Designing a minibinder for a bacterial PELOTA RNA-binding domain-containing protein

Target sequence: MDEHGVTDVNLIKPGIGEATRVLLRRKPELLILRDASEARVAHLVALAREKGVSVEIDVSLPYYATALIRSVRNA

Starting binder: SRLSGRDAALLREAKELFDQFPDAVVEFWDLVEGAERSGSPVDRRRASQLVTRMAKLFYKFMRVAEAAGEDADKLVFQIRLMRGSVLLFLAQ

Predicted starting complex, target first:
């Protein structure tokens, strides 16, 4: 059932640069980081806190940061 | 009120300078991440140009934002965060 749900790939913004732009211009539903202690993502942690955006850690990510404008839907 | 027209103009100028900053930050991180994914060295000339541009924009912005007062505080917070992340990374 849920495997037939549609995920718009434009709702997934991978990369530190794109995540920065999303946090400044929009309110993503989620920020996912490989390692929240990295200097390269320190501003993302702070911007997410400022905007009330949830942060999750996923060490398996291919990017240091990914912003999700919408989460994948579950039924 | 007194100086309200001047204060509004300063805040608008600060916002115009601020709006130029994220594009440099995004391009900088795209360079760093792109080089890592491709196993290539970072384009040092372009990275240096972006860091210099960030520094010039930061100092122009800060002079105007200081004159604009508390109304610019959110922009000051955000620009310091973005630049700080770049500087911390480069210090490693």
């Amino acid at each position: 059932m849920d495997e037939h749900g549609v995920t718009d790939v434009n709702l997934i913004k991978p990369g530190i640069g794109e995540a920065t732009r999303v946090l400044l211009r929009r309110k993503p539903e989620l920020l996912i980081l490989r390692d929240a202690s990295e200097a390269r993502v320190a501003h993302l942690v702070a911007l997410a806190r400022e905007k009330g955006v949830s942060v999750e850690i996923d060490v398996s990510l291919p990017y240091y940061a990914t912003a999700l404008i919408r989460s994948v839907r579950n039924a | 009120s007194r100086l309200s027209g001047r204060d509004a103009a300063l805040l608008r100028e600060a916002k115009e300078l601020f709006d130029q900053f994220p594009d440099a930050v995004v391009e900088f991180w795209d360079l760093v991440e792109g080089a890592e994914r491709s196993g290539s060295p970072v384009d040092r000339r372009r990275a240096s140009q972006l860091v210099t541009r960030m520094a010039k924009l930061f100092y122009k912005f800060m002079r105007v934002a200081e004159a604009a007062g508390e109304d610019a505080d959110k922009l000051v917070f955000q620009i310091r965060l973005m630049r700080g992340s770049v500087l911390l990374f480069l210090a490693q």

Binding was never measured; all structures and outcomes here are computed predictions.

1. Binder Glu33 touches target Gly15 and Ile16, hydrogen-bonding to the latter's backbone, while binder Gln78 touches target Leu24 and Leu47 and hydrogen-bonds to Glu50. Is Glu33Lys/Gln78Met worth making? Probably not; predicted binding falls sharply. No reliable complex emerges, perhaps because neither replacement can reproduce those hydrogen bonds.

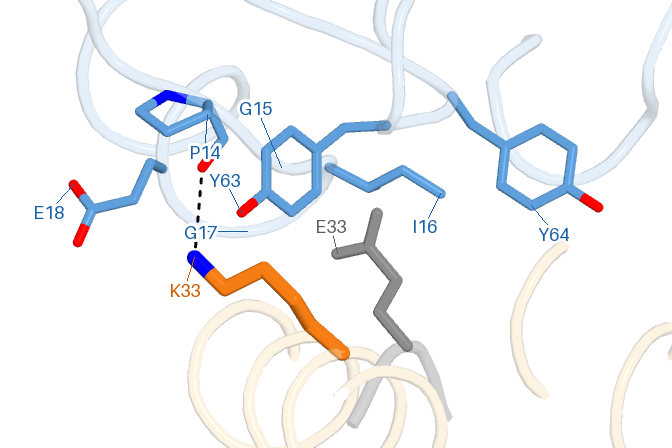
Glu33Lys (old side chain gray, new orange) near target Gly15, Ile16 and Tyr64 (blue). Dashes in these pictures mark polar contacts in a single prediction; the text follows the consensus of the predictions, so the two can differ.

2. Binder Leu88 rests on target Ala39. How does Glu33Phe/Leu88Met, which also changes the partner of target Ile16, affect affinity? It is predicted to lower it greatly. The binder's placement becomes uncertain, possibly because phenylalanine cannot accept the backbone hydrogen bond.

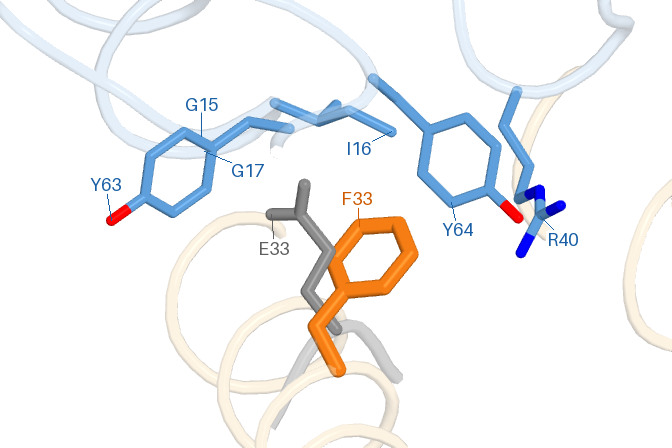
Glu33Phe near target Gly15, Ile16 and Arg40.

3. Binder Arg37 touches target Tyr63, and binder Lys74 grazes target Glu50, the hydrogen-bond partner of binder Gln78. Does Arg37Ala/Lys74Met/Gln78Leu retain, exceed or fall short of the starting affinity? It is predicted to fall short. Of the three, only Leu78 still brushes the target, at Leu24, and binder Ser85 loses its bond to target Ala39. New contacts from binder Asp19 and Pro22 to target arginines apparently cannot compensate.

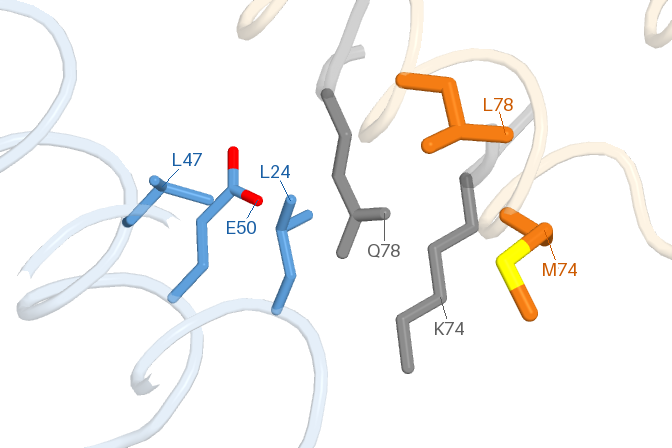
Gln78Leu and Lys74Met near target Leu24, Leu47 and Glu50.

4. Binder Lys60, on helix 2, and Asp73, on helix 3, make no lasting target contact. Is Lys60Glu/Asp73Asn beneficial, detrimental or neutral? Beneficial, by prediction, and this variant becomes the working design. Neither new residue engages the target, so their contacts do not explain the gain.

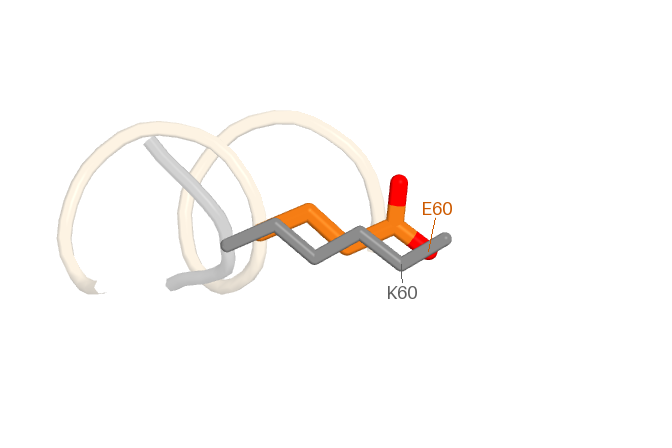
Lys60Glu, with no target residue near enough to show.

5. Binder Phe77 lies against target Glu50, and binder Leu81 against target His43, Ala46 and Leu47. Is it true that Phe77Met/Leu81Ile binds less tightly than the working design? True, as modelled. Met77 keeps its contact and binder Trp29 gains target His43, but Ile81 loses target Leu47. Isoleucine branches nearer the backbone and may fit this target helix less well.

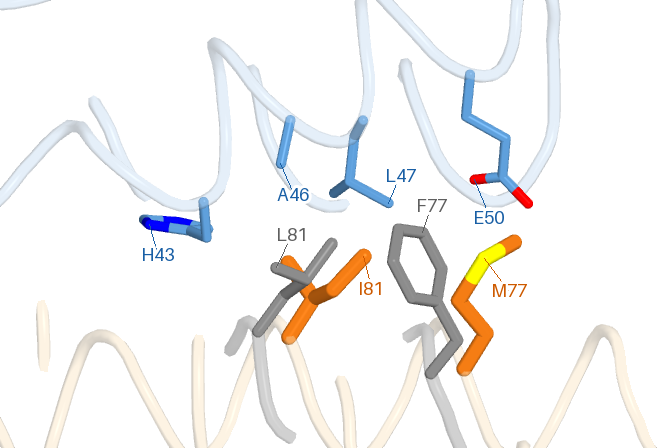
Leu81Ile and Phe77Met near target His43, Ala46, Leu47 and Glu50.

6. Binder Asp23 and Glu36 form salt bridges with target Arg21 and Arg40, respectively, and binder Ser85 hydrogen-bonds to target Ala39 and His43. Is Asp23Glu/Glu36Lys/Ser85Gly worthwhile? Probably not; a large loss of binding is predicted. No dependable pose remains. Lysine may repel target Arg40, while glycine removes a hydroxyl and may loosen the helix.

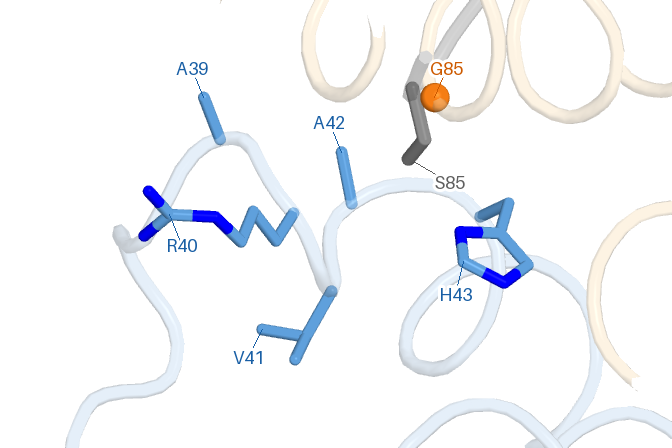
Ser85Gly near target Ala39, Arg40 and His43.

7. Binder Val25 grazes target Thr20, binder Val26 meets target Gly17 and Arg21, and binder Glu33 bonds to target Ile16. What does Val25Tyr/Val26Thr/Glu33Trp do to affinity? Predicted affinity drops steeply. The binder has no clear placement; added bulk or loss of the backbone bond could be responsible.

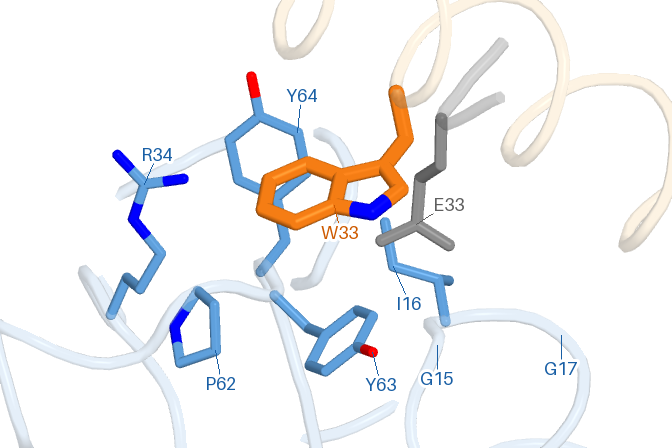
Glu33Trp near target Gly15, Ile16 and Tyr64.

8. Binder Pro22 and Met82 both touch target Leu24, and Met82 also reaches target Thr20. Does Pro22Val/Met82His match, beat or trail the working design? It trails far behind in predicted binding. The complex is unresolved, perhaps because polar histidine suits the Leu24 patch poorly compared with flexible, nonpolar methionine.

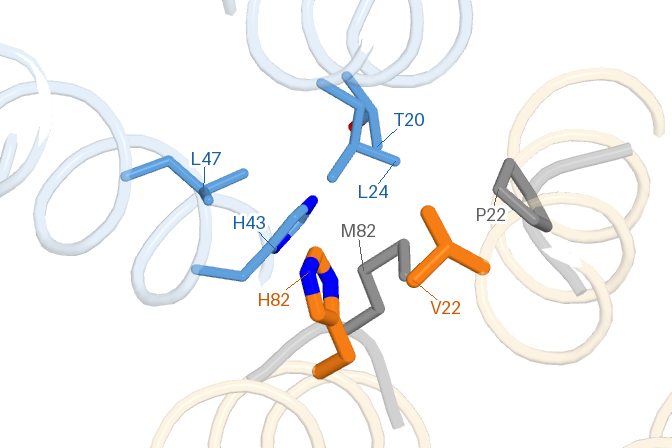
Met82His and Pro22Val near target Thr20, Leu24 and Leu47.

9. Binder Asp23 pairs with target Arg21, and binder Arg37 leans on target Tyr63. Is Asp23Ser/Arg37Tyr helpful, harmful or neutral? Harmful to predicted binding. Ser23 only skims Arg21 and Tyr37 holds no stable contact, so both lost charge pairing and lost packing may contribute.

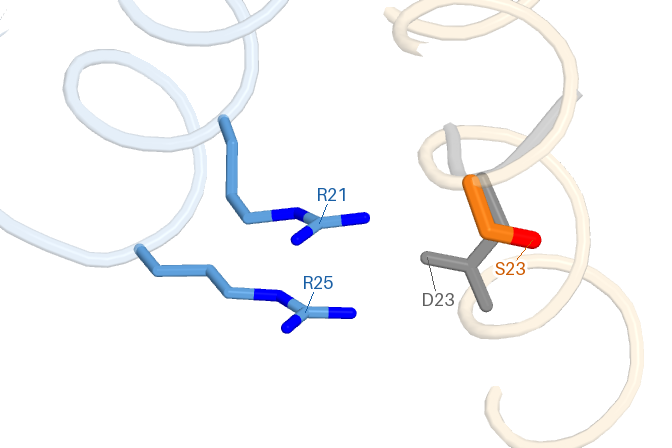
Asp23Ser near target Arg21 and Arg25.

10. Binder Val42, in a loop, has no steady partner; binder Lys74 grazes target Glu50, and binder Leu81 touches target His43, Ala46 and Leu47. True or false: Val42Thr/Lys74Arg/Leu81Trp weakens binding? False; predicted binding is far tighter, and all three mutations are kept. Trp81 covers target Ala42, His43 and Ala46, Arg74 forms a salt bridge with target Glu50, and binder Phe77 gains target Ala46. Thr42 stays unengaged. The broad ring and the charge pair are plausible causes, though neither is tested alone.

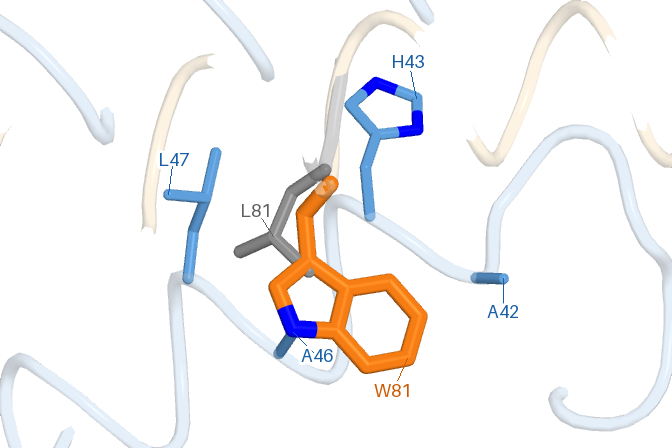
Leu81Trp near target Ala42, His43 and Ala46.

11. Binder Phe18 brushes target Leu24, and binder Ser85 hydrogen-bonds to target His43 and the Ala39 backbone. Is Phe18Ile/Ser85Gln worth adopting? Probably not; computed binding is much weaker. No trustworthy pose is found. Glutamine may be too long for a site so close to the target backbone.

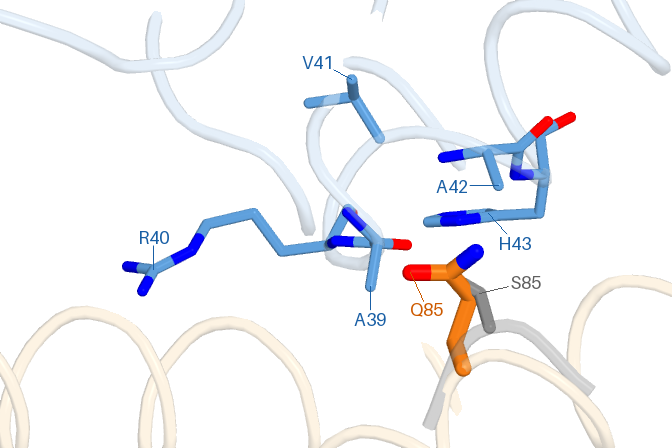
Ser85Gln, overlaid on the earlier pose, near target Ala39 and His43.

12. Binder Asp23 and Val26 both meet target Arg21, and Val26 also covers target Gly17. How does Asp23Glu/Val26Ala change affinity? It is expected to lower it. Both positions keep their partners, and binder Asp30 adds a salt bridge to Arg21, so the contacts offer no clear explanation. Alanine may simply fill the space less well.

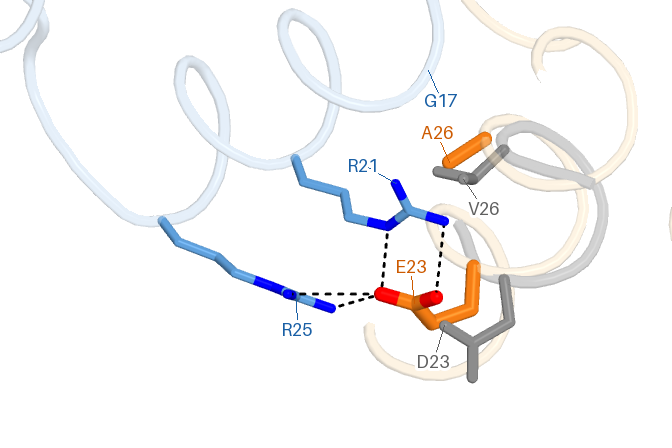
Val26Ala and Asp23Glu near target Gly17, Arg21 and Arg25.

13. Binder Glu36 pairs with target Arg40 and hydrogen-bonds to Tyr64, while binder Arg37 touches target Tyr63. Does Glu36Gln/Arg37Val retain, exceed or fall short of the working design's binding? It falls far short in the prediction. Both positions let go of the target, plausibly because glutamine lacks the charge and valine the reach.

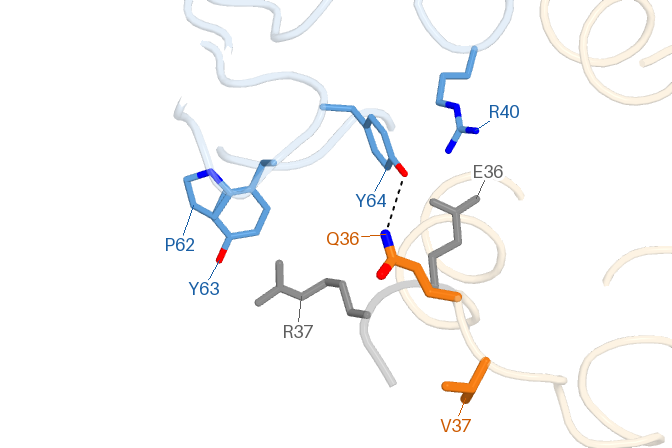
Glu36Gln and Arg37Val near target Arg40, Tyr63 and Tyr64.

14. Binder Pro22 touches target Leu24, and binder Leu88 touches target Ala39. Is Pro22Glu/Leu88Glu beneficial, detrimental or neutral? It is predicted to be beneficial, and both mutations join the working design. Both contacts persist, and Glu22 adds salt bridges to target Arg21 and Arg25. Binder Phe18 settles against target Leu24, while binder Phe77 leaves target Ala46. The new charge pairs seem the likeliest cause, though the mutations are not separated.

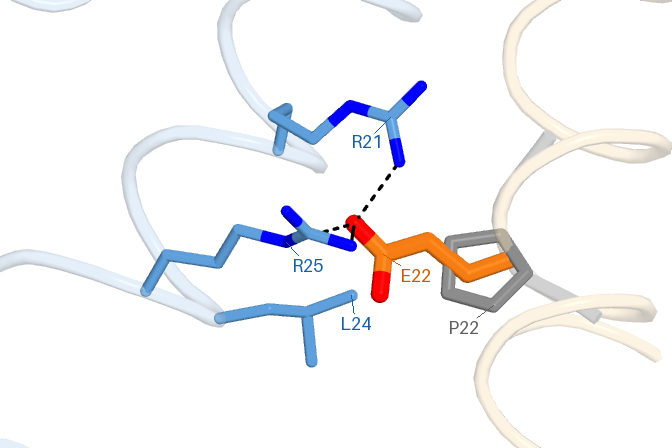
Pro22Glu near target Arg21, Leu24 and Arg25.

15. Binder Arg37 and Glu88 rest on target Tyr63 and Ala39, respectively. Is it true that Arg37Gln/Glu88Tyr binds less tightly? True, according to the prediction. Both contacts survive and Gln37 adds a hydrogen bond to the backbone of target Pro62, which leaves the loss unexplained.

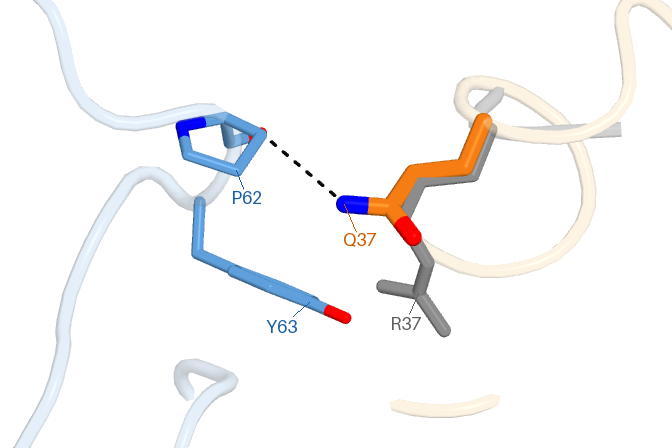
Arg37Gln near target Pro62 and Tyr63.

16. Binder Glu22 bridges target Arg21 and Arg25, and binder Glu33 bonds to target Ile16. Is Glu22Gln/Glu33Leu worth it? Probably not; predicted binding drops heavily. The binder cannot be placed reliably, perhaps because removing both carboxylates releases two polar anchors along helix 1.

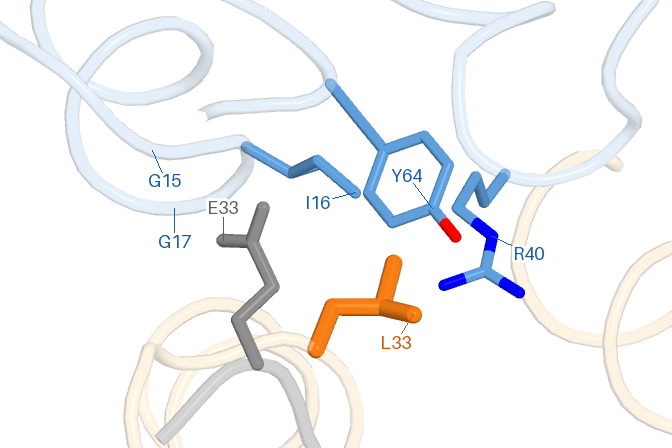
Glu33Leu, overlaid on the earlier pose, near target Gly15 and Ile16.

17. Binder Glu36, Arg37 and Arg74 meet target Arg40, Tyr63 and Glu50, respectively. How does Glu36Ile/Arg37Phe/Arg74Tyr alter affinity? Modelled affinity is much lower. No convincing complex forms; losing the Arg40 salt bridge may contribute, as in variant 13.

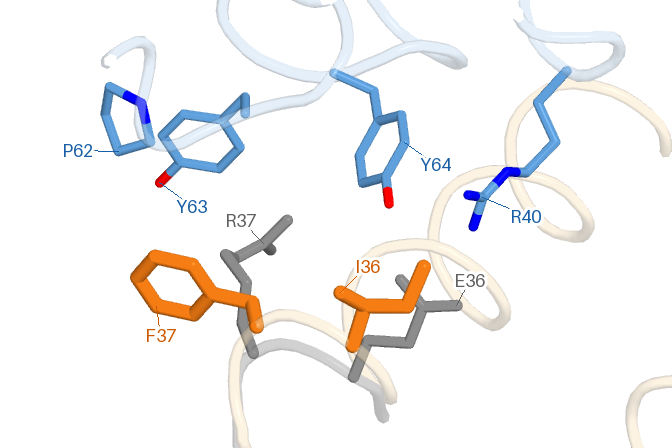
Arg37Phe and Glu36Ile near target Arg40, Tyr63 and Tyr64.

The best design is variant 14, which carries Pro22Glu/Val42Thr/Lys60Glu/Asp73Asn/Lys74Arg/Leu81Trp/Leu88Glu. Its interface is modelled with confidence, and its predicted binding is far better than at the start.

Final binder: SRLSGRDAALLREAKELFDQFEDAVVEFWDLVEGAERSGSPTDRRRASQLVTRMAKLFYEFMRVAEAAGEDANRLVFQIRWMRGSVLEFLAQ

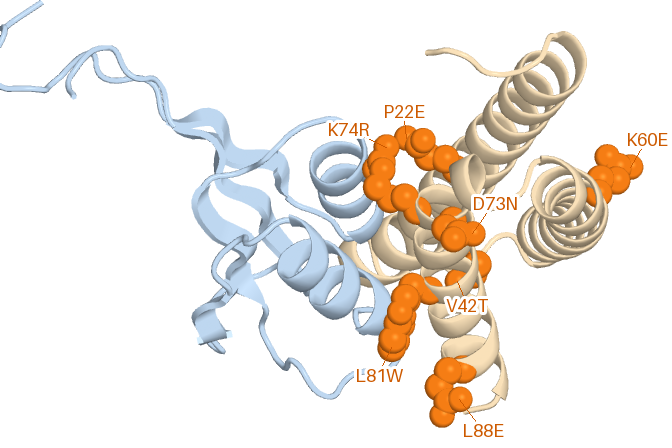
The final complex, with the target pale blue, the binder pale orange and the mutated side chains as orange spheres.

On binder helix 1, the predictions favor acids facing the target's arginines: Glu22 for Arg21 and Arg25, Asp23 for Arg21, and Glu36 for Arg40. They also favor binder Glu33 at the backbone of target Ile16, and binder Arg37 against target Tyr63. Binder Phe18, Val26 and Trp29 supply nonpolar packing around these polar contacts.

On helix 3, they favor a broad aromatic at position 81 over target Ala42, His43 and Ala46, nonpolar Met82 against target Thr20 and Leu24, and small, hydrogen-bonding Ser85 beside target Ala39 and His43. Binder Arg74, Phe77 and Gln78 surround target Glu50, with Gln78 providing a hydrogen bond; the Arg74 salt bridge is absent from the final model.

The predictions argue against removing the acids at binder positions 33 and 36, replacing Arg37 or Ser85, shrinking Val26 or making position 82 polar. Every variant combines mutations, so each of these preferences remains an inference.